Designing a Small Helical Binder for a Streptomyces Phosphopantetheine-Binding Protein

How can a binder cover a patch of greasy side chains when acidic groups lie all around it? This site on a Streptomyces phosphopantetheine-binding protein poses that problem: burying nonpolar surface is favorable, but burying a carboxylate without a partner is costly. All structures and outcomes here come from computation, and none has been measured.

Target sequence: MTSSMELITNALTETFGHEVEGIAPDRTLQDLELDSLASVEMALMLQEQTGIPLDDLTPETTIGELADRIDAARAGGAVVASVDRSA

Starting binder, 85 residues: SRRRLVERLRGEEAAYVRGRIDAIPGMTPEERAEAERAGRLLLAAFLDEVRTAEDPEAVRRRFRRFVDGYADRVAARVEERLAAQ

The predicted pose of the binder on its target:
């Protein structure tokens, strides 16, 4: 399973051109100079990869917060896919 | 004026988003609704940025690049779903 930090780091480097050394958990989206467009695009990409809703990112959201949100949802949400057998 | 520019771009770029979504074959109604919501989020972010941008044309080009990327990802997911049937 790809770590949440790895997923976020890949999005920032591959899609938005950030350098790996500038990415750290205490950096905000604003610190990384992600404008509104880039923030929405990153949120959409991450939602597609993880299934976790990320519609409410703000410039003050840190990379660590984002990773924690994804980690928490994946720990609880992985079982949800198998429970869908009720159909 | 900047306000008139933003109003014009809203119309043109909403049409651009709609056109890219309409061009994706095979979406379920749920997939289309999700794509339409994503398009609205991208358009709103674009308009927010373009209100104060020093170079609105650069913002427009970047917005369209993001819309294209999103549409391509949706198209790929739809094709993967259809291939799995």
């Amino acid at each position: 399973m790809t770590s949440s930090m790895e997923l976020i780091t890949n999005a920032l480097t591959e899609t938005f051109g950030h350098e790996v050394e500038g990415i750290a958990p205490d950096r905000t989206l604003q610190d990384l100079e992600l404008d509104s467009l880039a923030s929405v695009e990153m949120a959409l990409m991450l939602q597609e990869q993880t299934g976790i809703p990320l519609d409410d990112l703000t410039p003050e959201t840190t990379i660590g917060e984002l990773a924690d949100r994804i980690d928490a949802a994946r720990a609880g949400g992985a079982v949800v896919a198998s429970v869908d057998r009720s159909a | 004026s900047r306000r008139r520019l933003v109003e014009r771009l809203r119309g043109e770029e909403a049409a651009y988003v709609r056109g890219r979504i309409d061009a994706i074959p095979g979406m379920t109604p749920e997939e289309r609704a999700e794509a339409e919501r994503a398009g609205r989020l991208l358009l709103a972010a674009f308009l927010d940025e373009v209100r104060t941008a020093e170079d609105p044309e650069a913002v427009r080009r970047r917005f369209r690049r993001f819309v294209d990327g999103y549409a391509d990802r949706v198209a790929a997911r739809v094709e993967e779903r259809l291939a799995a049937q």

The binder's second and third helices face the target. Binder A38, L42, A45, F63, F66 and Y70 meet a patch formed by target L37, V40 and L44, while binder arginines pair with target D35, E41, E48 and D55. Every replacement is in the binder. Each mutant is made from and compared with the parent sequence, meaning the best design so far, and its replacements are carried forward only if it improves on that parent.

What does A45K/R62Q/F66W do to the starting binder?

Prediction: The mutant is expected to be a much weaker binder, and it has no reliable docked structure. In the parent, binder A45 rests against target S36 and L37, R62 forms a salt bridge with target D35, and F66 covers target L37 and E41. Two larger side chains and a lost charge pair could each disturb the fit.

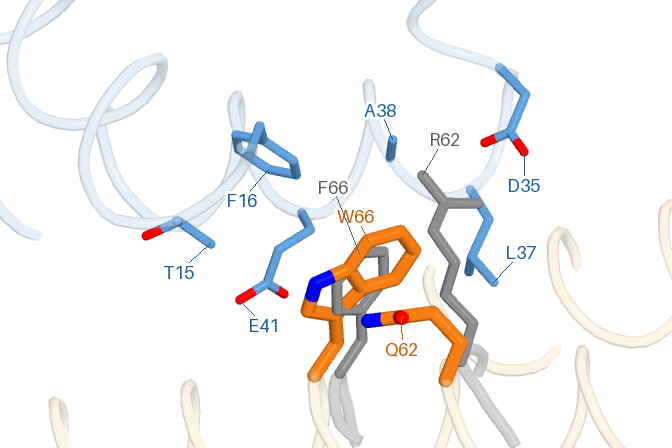
Binder F66W and R62Q near target D35, L37 and E41, with old side chains gray, new ones orange and target residues blue. In every panel, a dashed line is a polar contact in that particular model; a bond that most other predictions lack is treated as absent in the text.

How does R37L/A45V/R73E compare?

Prediction: Predicted affinity decreases sharply, and the binder's placement becomes uncertain. Binder R37 pairs with target D55 in the parent, and R73 with target E41 and E48. Leucine cannot form a salt bridge, glutamate would face other acids, and valine adds bulk at position 45, so there are several plausible causes.

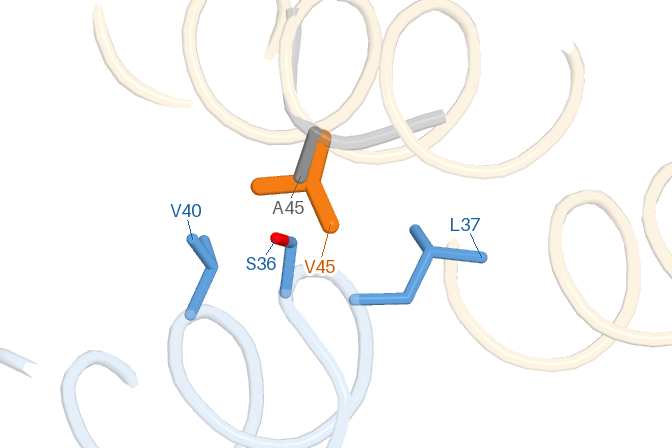
Binder A45V beside target S36, L37 and V40, with the mutant laid onto the parent's pose.

What follows from L41Q/R62K?

Prediction: Predicted affinity is essentially unchanged. Lysine at binder position 62 keeps the salt bridge to target D35 and adds contact with target L37, although binder E49 loses its hydrogen bond to the backbone of target S36. Binder position 41 only grazes the target as either leucine or glutamine, which may explain its tolerance.

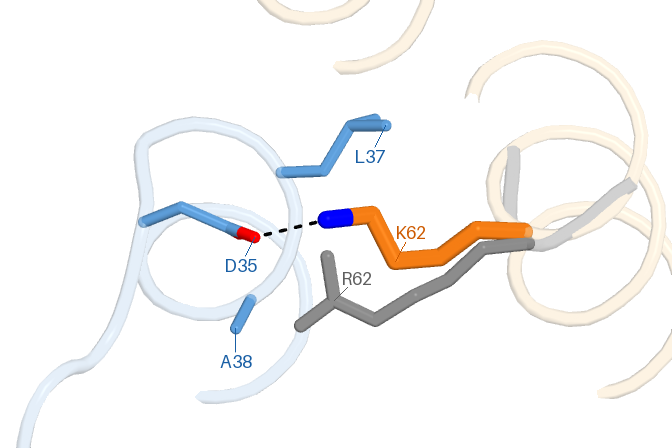
Binder R62K with target D35, L37 and A38.

What is the effect of F46M/E49V/R73K?

Prediction: This mutant is expected to bind about as well as the parent. Binder M46 makes fuller contact with target L37 than phenylalanine does. V49 gives up glutamate's hydrogen bonds to the backbone of target S36 and L37, but also removes a negative charge beside target D35. K73 loses arginine's salt bridges, while binder R62 finds one with target E41. Gains and losses may cancel.

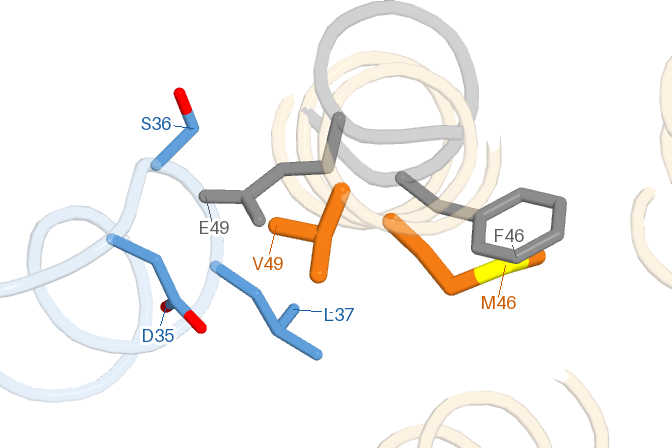
Binder E49V and F46M next to target D35, S36 and L37.

How does A45D/E49I/R77K fare?

Prediction: It is a far poorer predicted binder, with no dependable pose. Aspartate at binder position 45 would press a charge against target S36 and L37, and isoleucine at 49 cannot make glutamate's hydrogen bonds. Lysine at 77 keeps the charge that pairs with target E48, making it the least likely cause on chemical grounds.

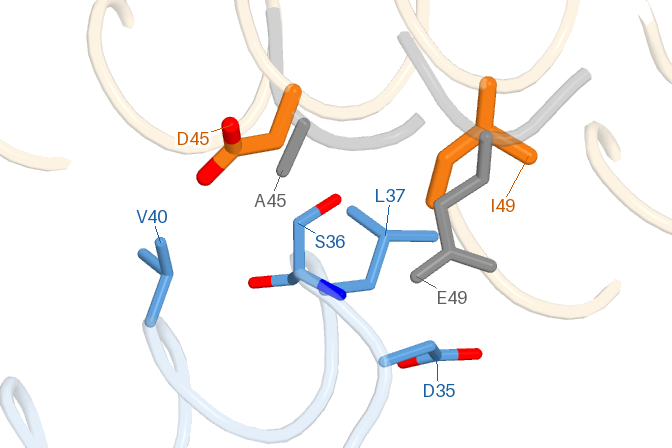
Binder E49I and A45D with target D35, S36, L37 and V40.

What happens with L41F/A45V/E49S?

Prediction: The mutant is predicted to bind much more weakly. It still docks, with binder F41 reaching target V40 and D55, and V45 adding target V40 to alanine's contacts. However, the short S49 retains only a faint touch on target L37, and binder F66 shifts from target L37 to L44. The new contacts apparently fail to compensate for a looser hold around target S36 and L37.

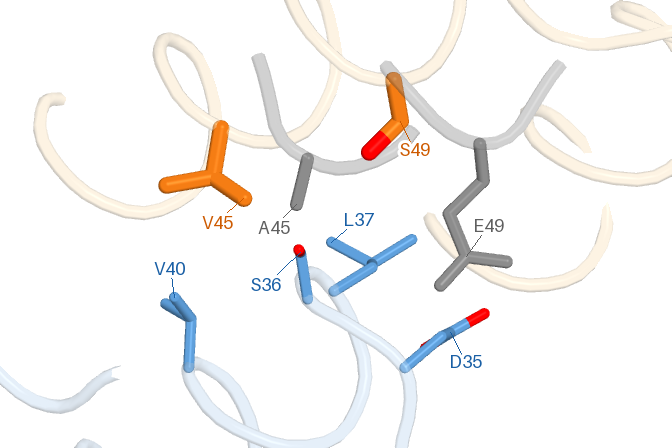
Binder A45V and E49S facing target D35, S36, L37 and V40.

What should be expected of A45I/F66R/E79R?

Prediction: These replacements are expected to reduce affinity greatly, and no convincing complex emerges. Binder E79 has no steady target contact to lose. Isoleucine may crowd target S36 and L37, while arginine replaces the ring that covers target L37 and E41. This mutant cannot separate their effects.

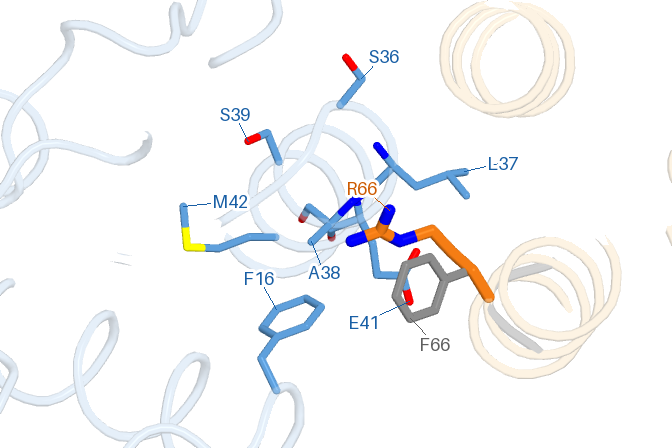
Binder F66R near target L37, A38 and E41, with the mutant laid onto the parent's pose.

How does the binder respond to A38D/A45R/F46E?

Prediction: Predicted affinity decreases steeply, and the binding geometry is unresolved. In the parent, binder A38 touches target L44, while A45 and, lightly, F46 touch target L37. All three replacements bring charge to these leucines, which offer nothing to make up for the water a charged group must shed.

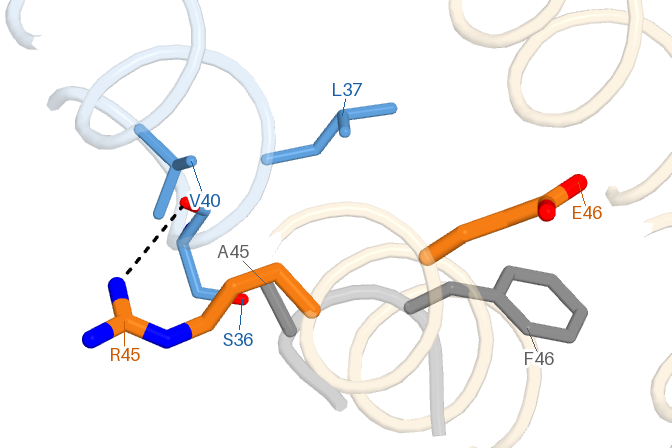
Binder A45R and F46E with target S36, L37 and V40.

Where does L41M/A45K leave the design?

Prediction: The result is a much poorer predicted binder. Binder M41 makes firmer contact with target V40, and K45 touches target S36, L37 and V40, so lost contacts do not explain the drop. One possibility is that lysine is too large for this spot and its charge finds no partner.

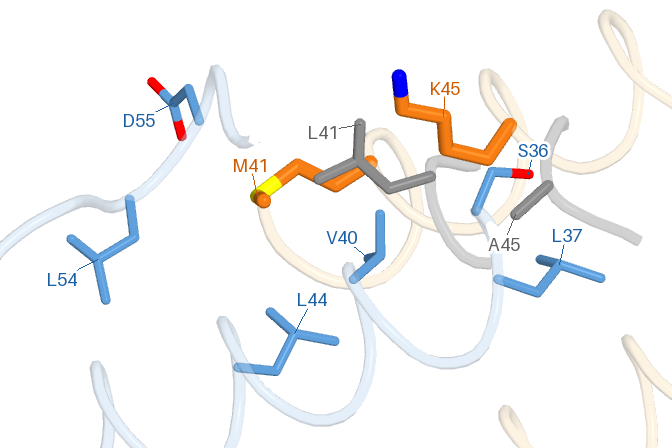
Binder A45K and L41M among target S36, L37, V40, L44 and D55.

What does L42Y/R62E/F66R bring?

Prediction: The mutant is expected to be a stronger binder, and it becomes the parent sequence. Binder Y42 keeps leucine's contacts with target V40 and L44 and extends to target E41. Binder R66 still lies along target L37, but now also touches target A38, forms a salt bridge with target E41 and donates a hydrogen bond to the backbone of target T15. Arginine's greasy stem and charged tip seem suited to this border between nonpolar and acidic surface.

Binder L41 also settles against target V40, whereas E62 gives up the salt bridge to target D35. The gain belongs to the combination, though it suggests that F66R is not the main fault in the earlier A45I/F66R/E79R.

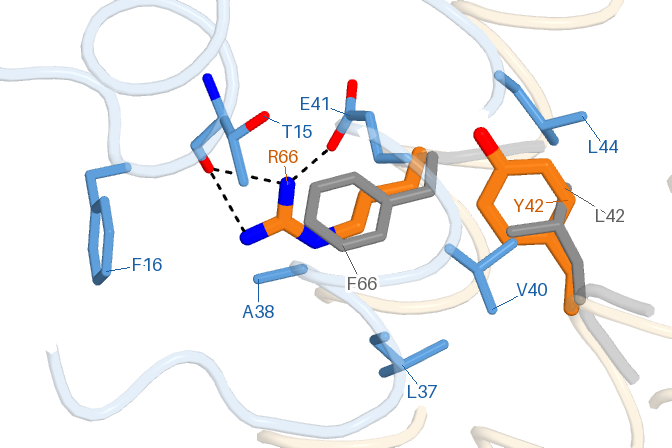
Binder F66R and L42Y with target T15, L37, A38, V40, E41 and L44.

How does R73E/R77K affect this parent?

Prediction: The mutant is predicted to bind more weakly. Binder K77 preserves the salt bridge to target E48, but E73 loses its own bridge to that residue and has no steady contact. Binder R66 also lies less closely against target E41. Reversing a charge beside the target's glutamates is the likelier cause.

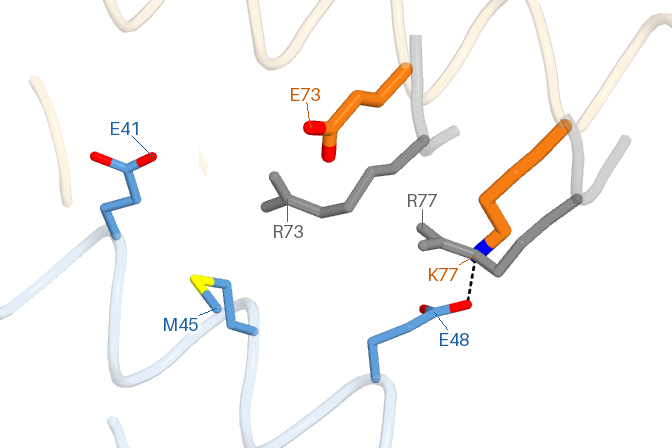
Binder R77K and R73E near target E41, M45 and E48.

What comes of L41M/D48G?

Prediction: Predicted affinity holds about level. Methionine at binder position 41 touches target V40 as leucine does, while glycine at 48 loses the hydrogen bond to target S36, so that bond appears dispensable. This tolerance of methionine also points toward A45K as the problem in L41M/A45K, although the parents differ.

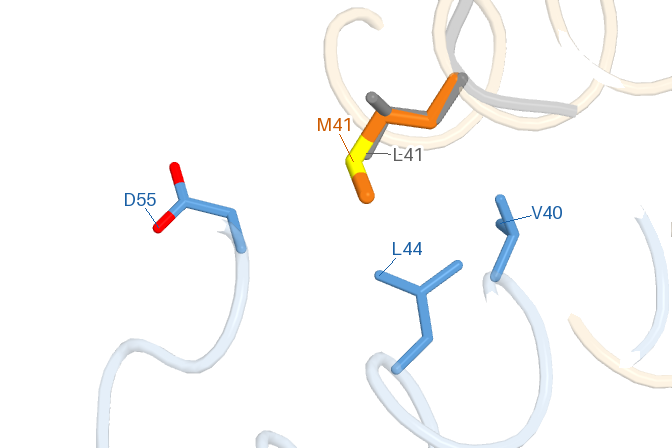
Binder L41M beside target V40, L44 and D55.

How does R37I/L41M/Y42D turn out?

Prediction: It is expected to be a far weaker binder, with no trustworthy pose. Isoleucine at binder position 37 cannot pair with target D55. Aspartate at 42 removes the ring covering target V40 and L44 and would put a negative charge near target E41. Since L41M is tolerated in the previous mutant, these two are the likelier causes.

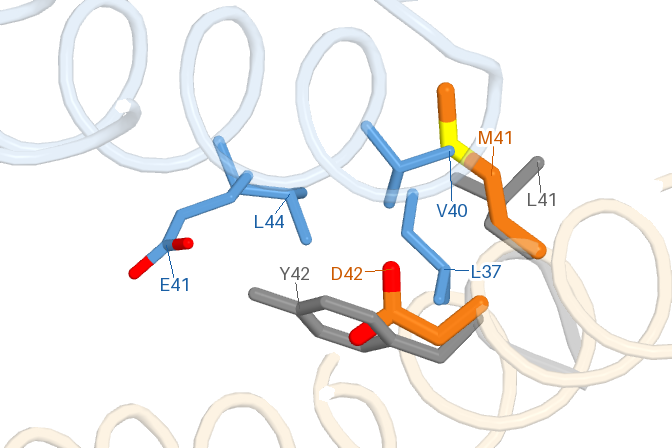
Binder L41M and Y42D near target V40, E41 and L44, with the mutant laid onto the parent's pose.

What is the outcome of L41I/D48T/R73W?

Prediction: A large decrease in affinity is predicted, and the docking is uncertain. In the parent, binder L41 contacts target V40, D48 hydrogen bonds to target S36, and R73 pairs with target E48. Tryptophan removes that pairing and adds bulk, while isoleucine and threonine branch close to the backbone and may fit the helix less well. No single cause stands out.

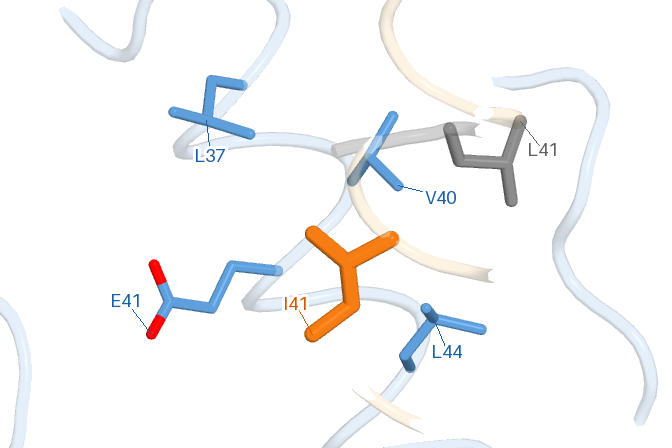
Binder L41I with target L37, V40, E41 and L44.

What does A45L/R77K do?

Prediction: This pair is expected to reduce affinity severely, leaving no well-defined complex. Binder K77 keeps its bridge to target E48 in R73E/R77K, so suspicion falls on L45. Leucine is nonpolar like alanine, which suggests that size is the difficulty where the helix passes target S36 and L37.

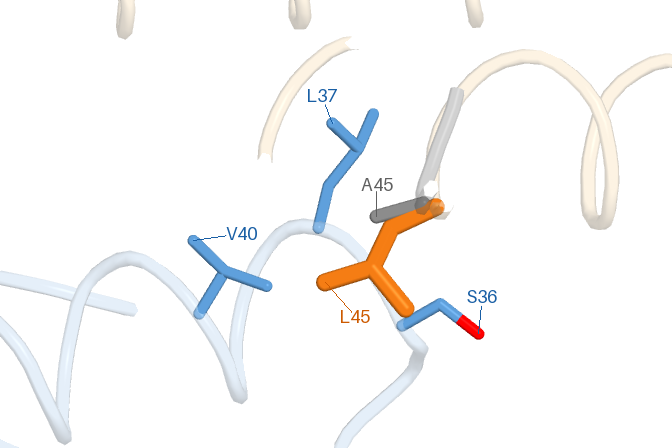
Binder A45L against target S36, L37 and V40, with the mutant laid onto the parent's pose.

What is the effect of D22R/E49M?

Prediction: Predicted affinity increases, and both replacements are kept. Binder M49 maintains contact with target D35, S36 and L37, losing glutamate's backbone hydrogen bonds but also its repulsion from D35. Methionine may offer the reach that valine and serine lack, without the charge. Binder E62 now touches target L37, though it also brings its own negative charge near D35. Position 22, on the binder's first helix, has no steady target contact before or after, but an indirect contribution cannot be excluded.

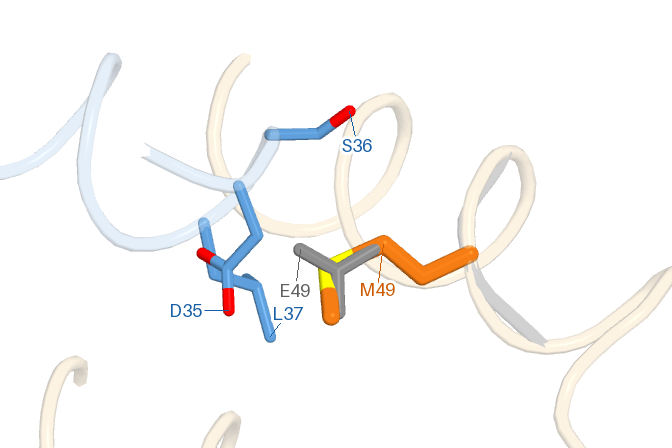
Binder E49M with target D35, S36 and L37, with the old binder laid onto the new pose.

The best design overall carries D22R/L42Y/E49M/R62E/F66R. It is a far better predicted binder than the starting sequence, and its interface is modelled with confidence.

Final binder: SRRRLVERLRGEEAAYVRGRIRAIPGMTPEERAEAERAGRLYLAAFLDMVRTAEDPEAVRREFRRRVDGYADRVAARVEERLAAQ

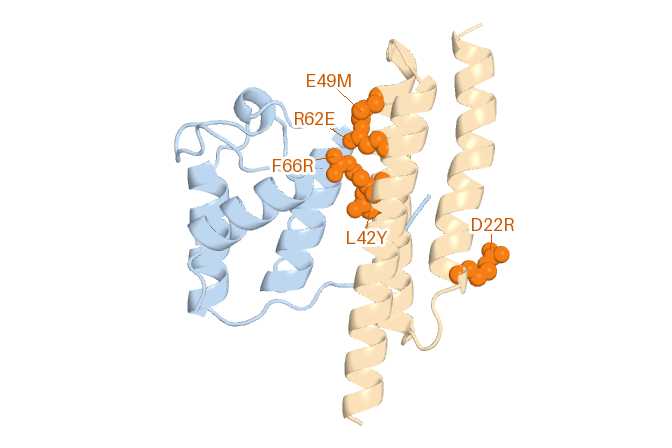
The whole final complex, with the target pale blue, the binder pale orange and side chains that differ from the start as orange spheres.

What does this target want from a binder? The predictions favor nonpolar cover over target L37, V40 and L44, supplied by binder A38, L41, Y42, M49, F63 and Y70. They favor alanine at binder position 45: every mutant with a larger residue there is a much poorer predicted binder, although each carries other replacements too. Where greasy and acidic surface meet, the favored combinations have tyrosine at binder position 42, a long uncharged side chain at 49 and arginine at 66. Around the rim, they retain binder R37 opposite target D55, and R73 and R77 opposite target E48. Binder positions 41, 48 and 62 appear more forgiving. The changes to avoid, on these predictions, are bulk at binder position 45, acids over the hydrophobic patch at 38, 42 or 46, and a negative charge at 73.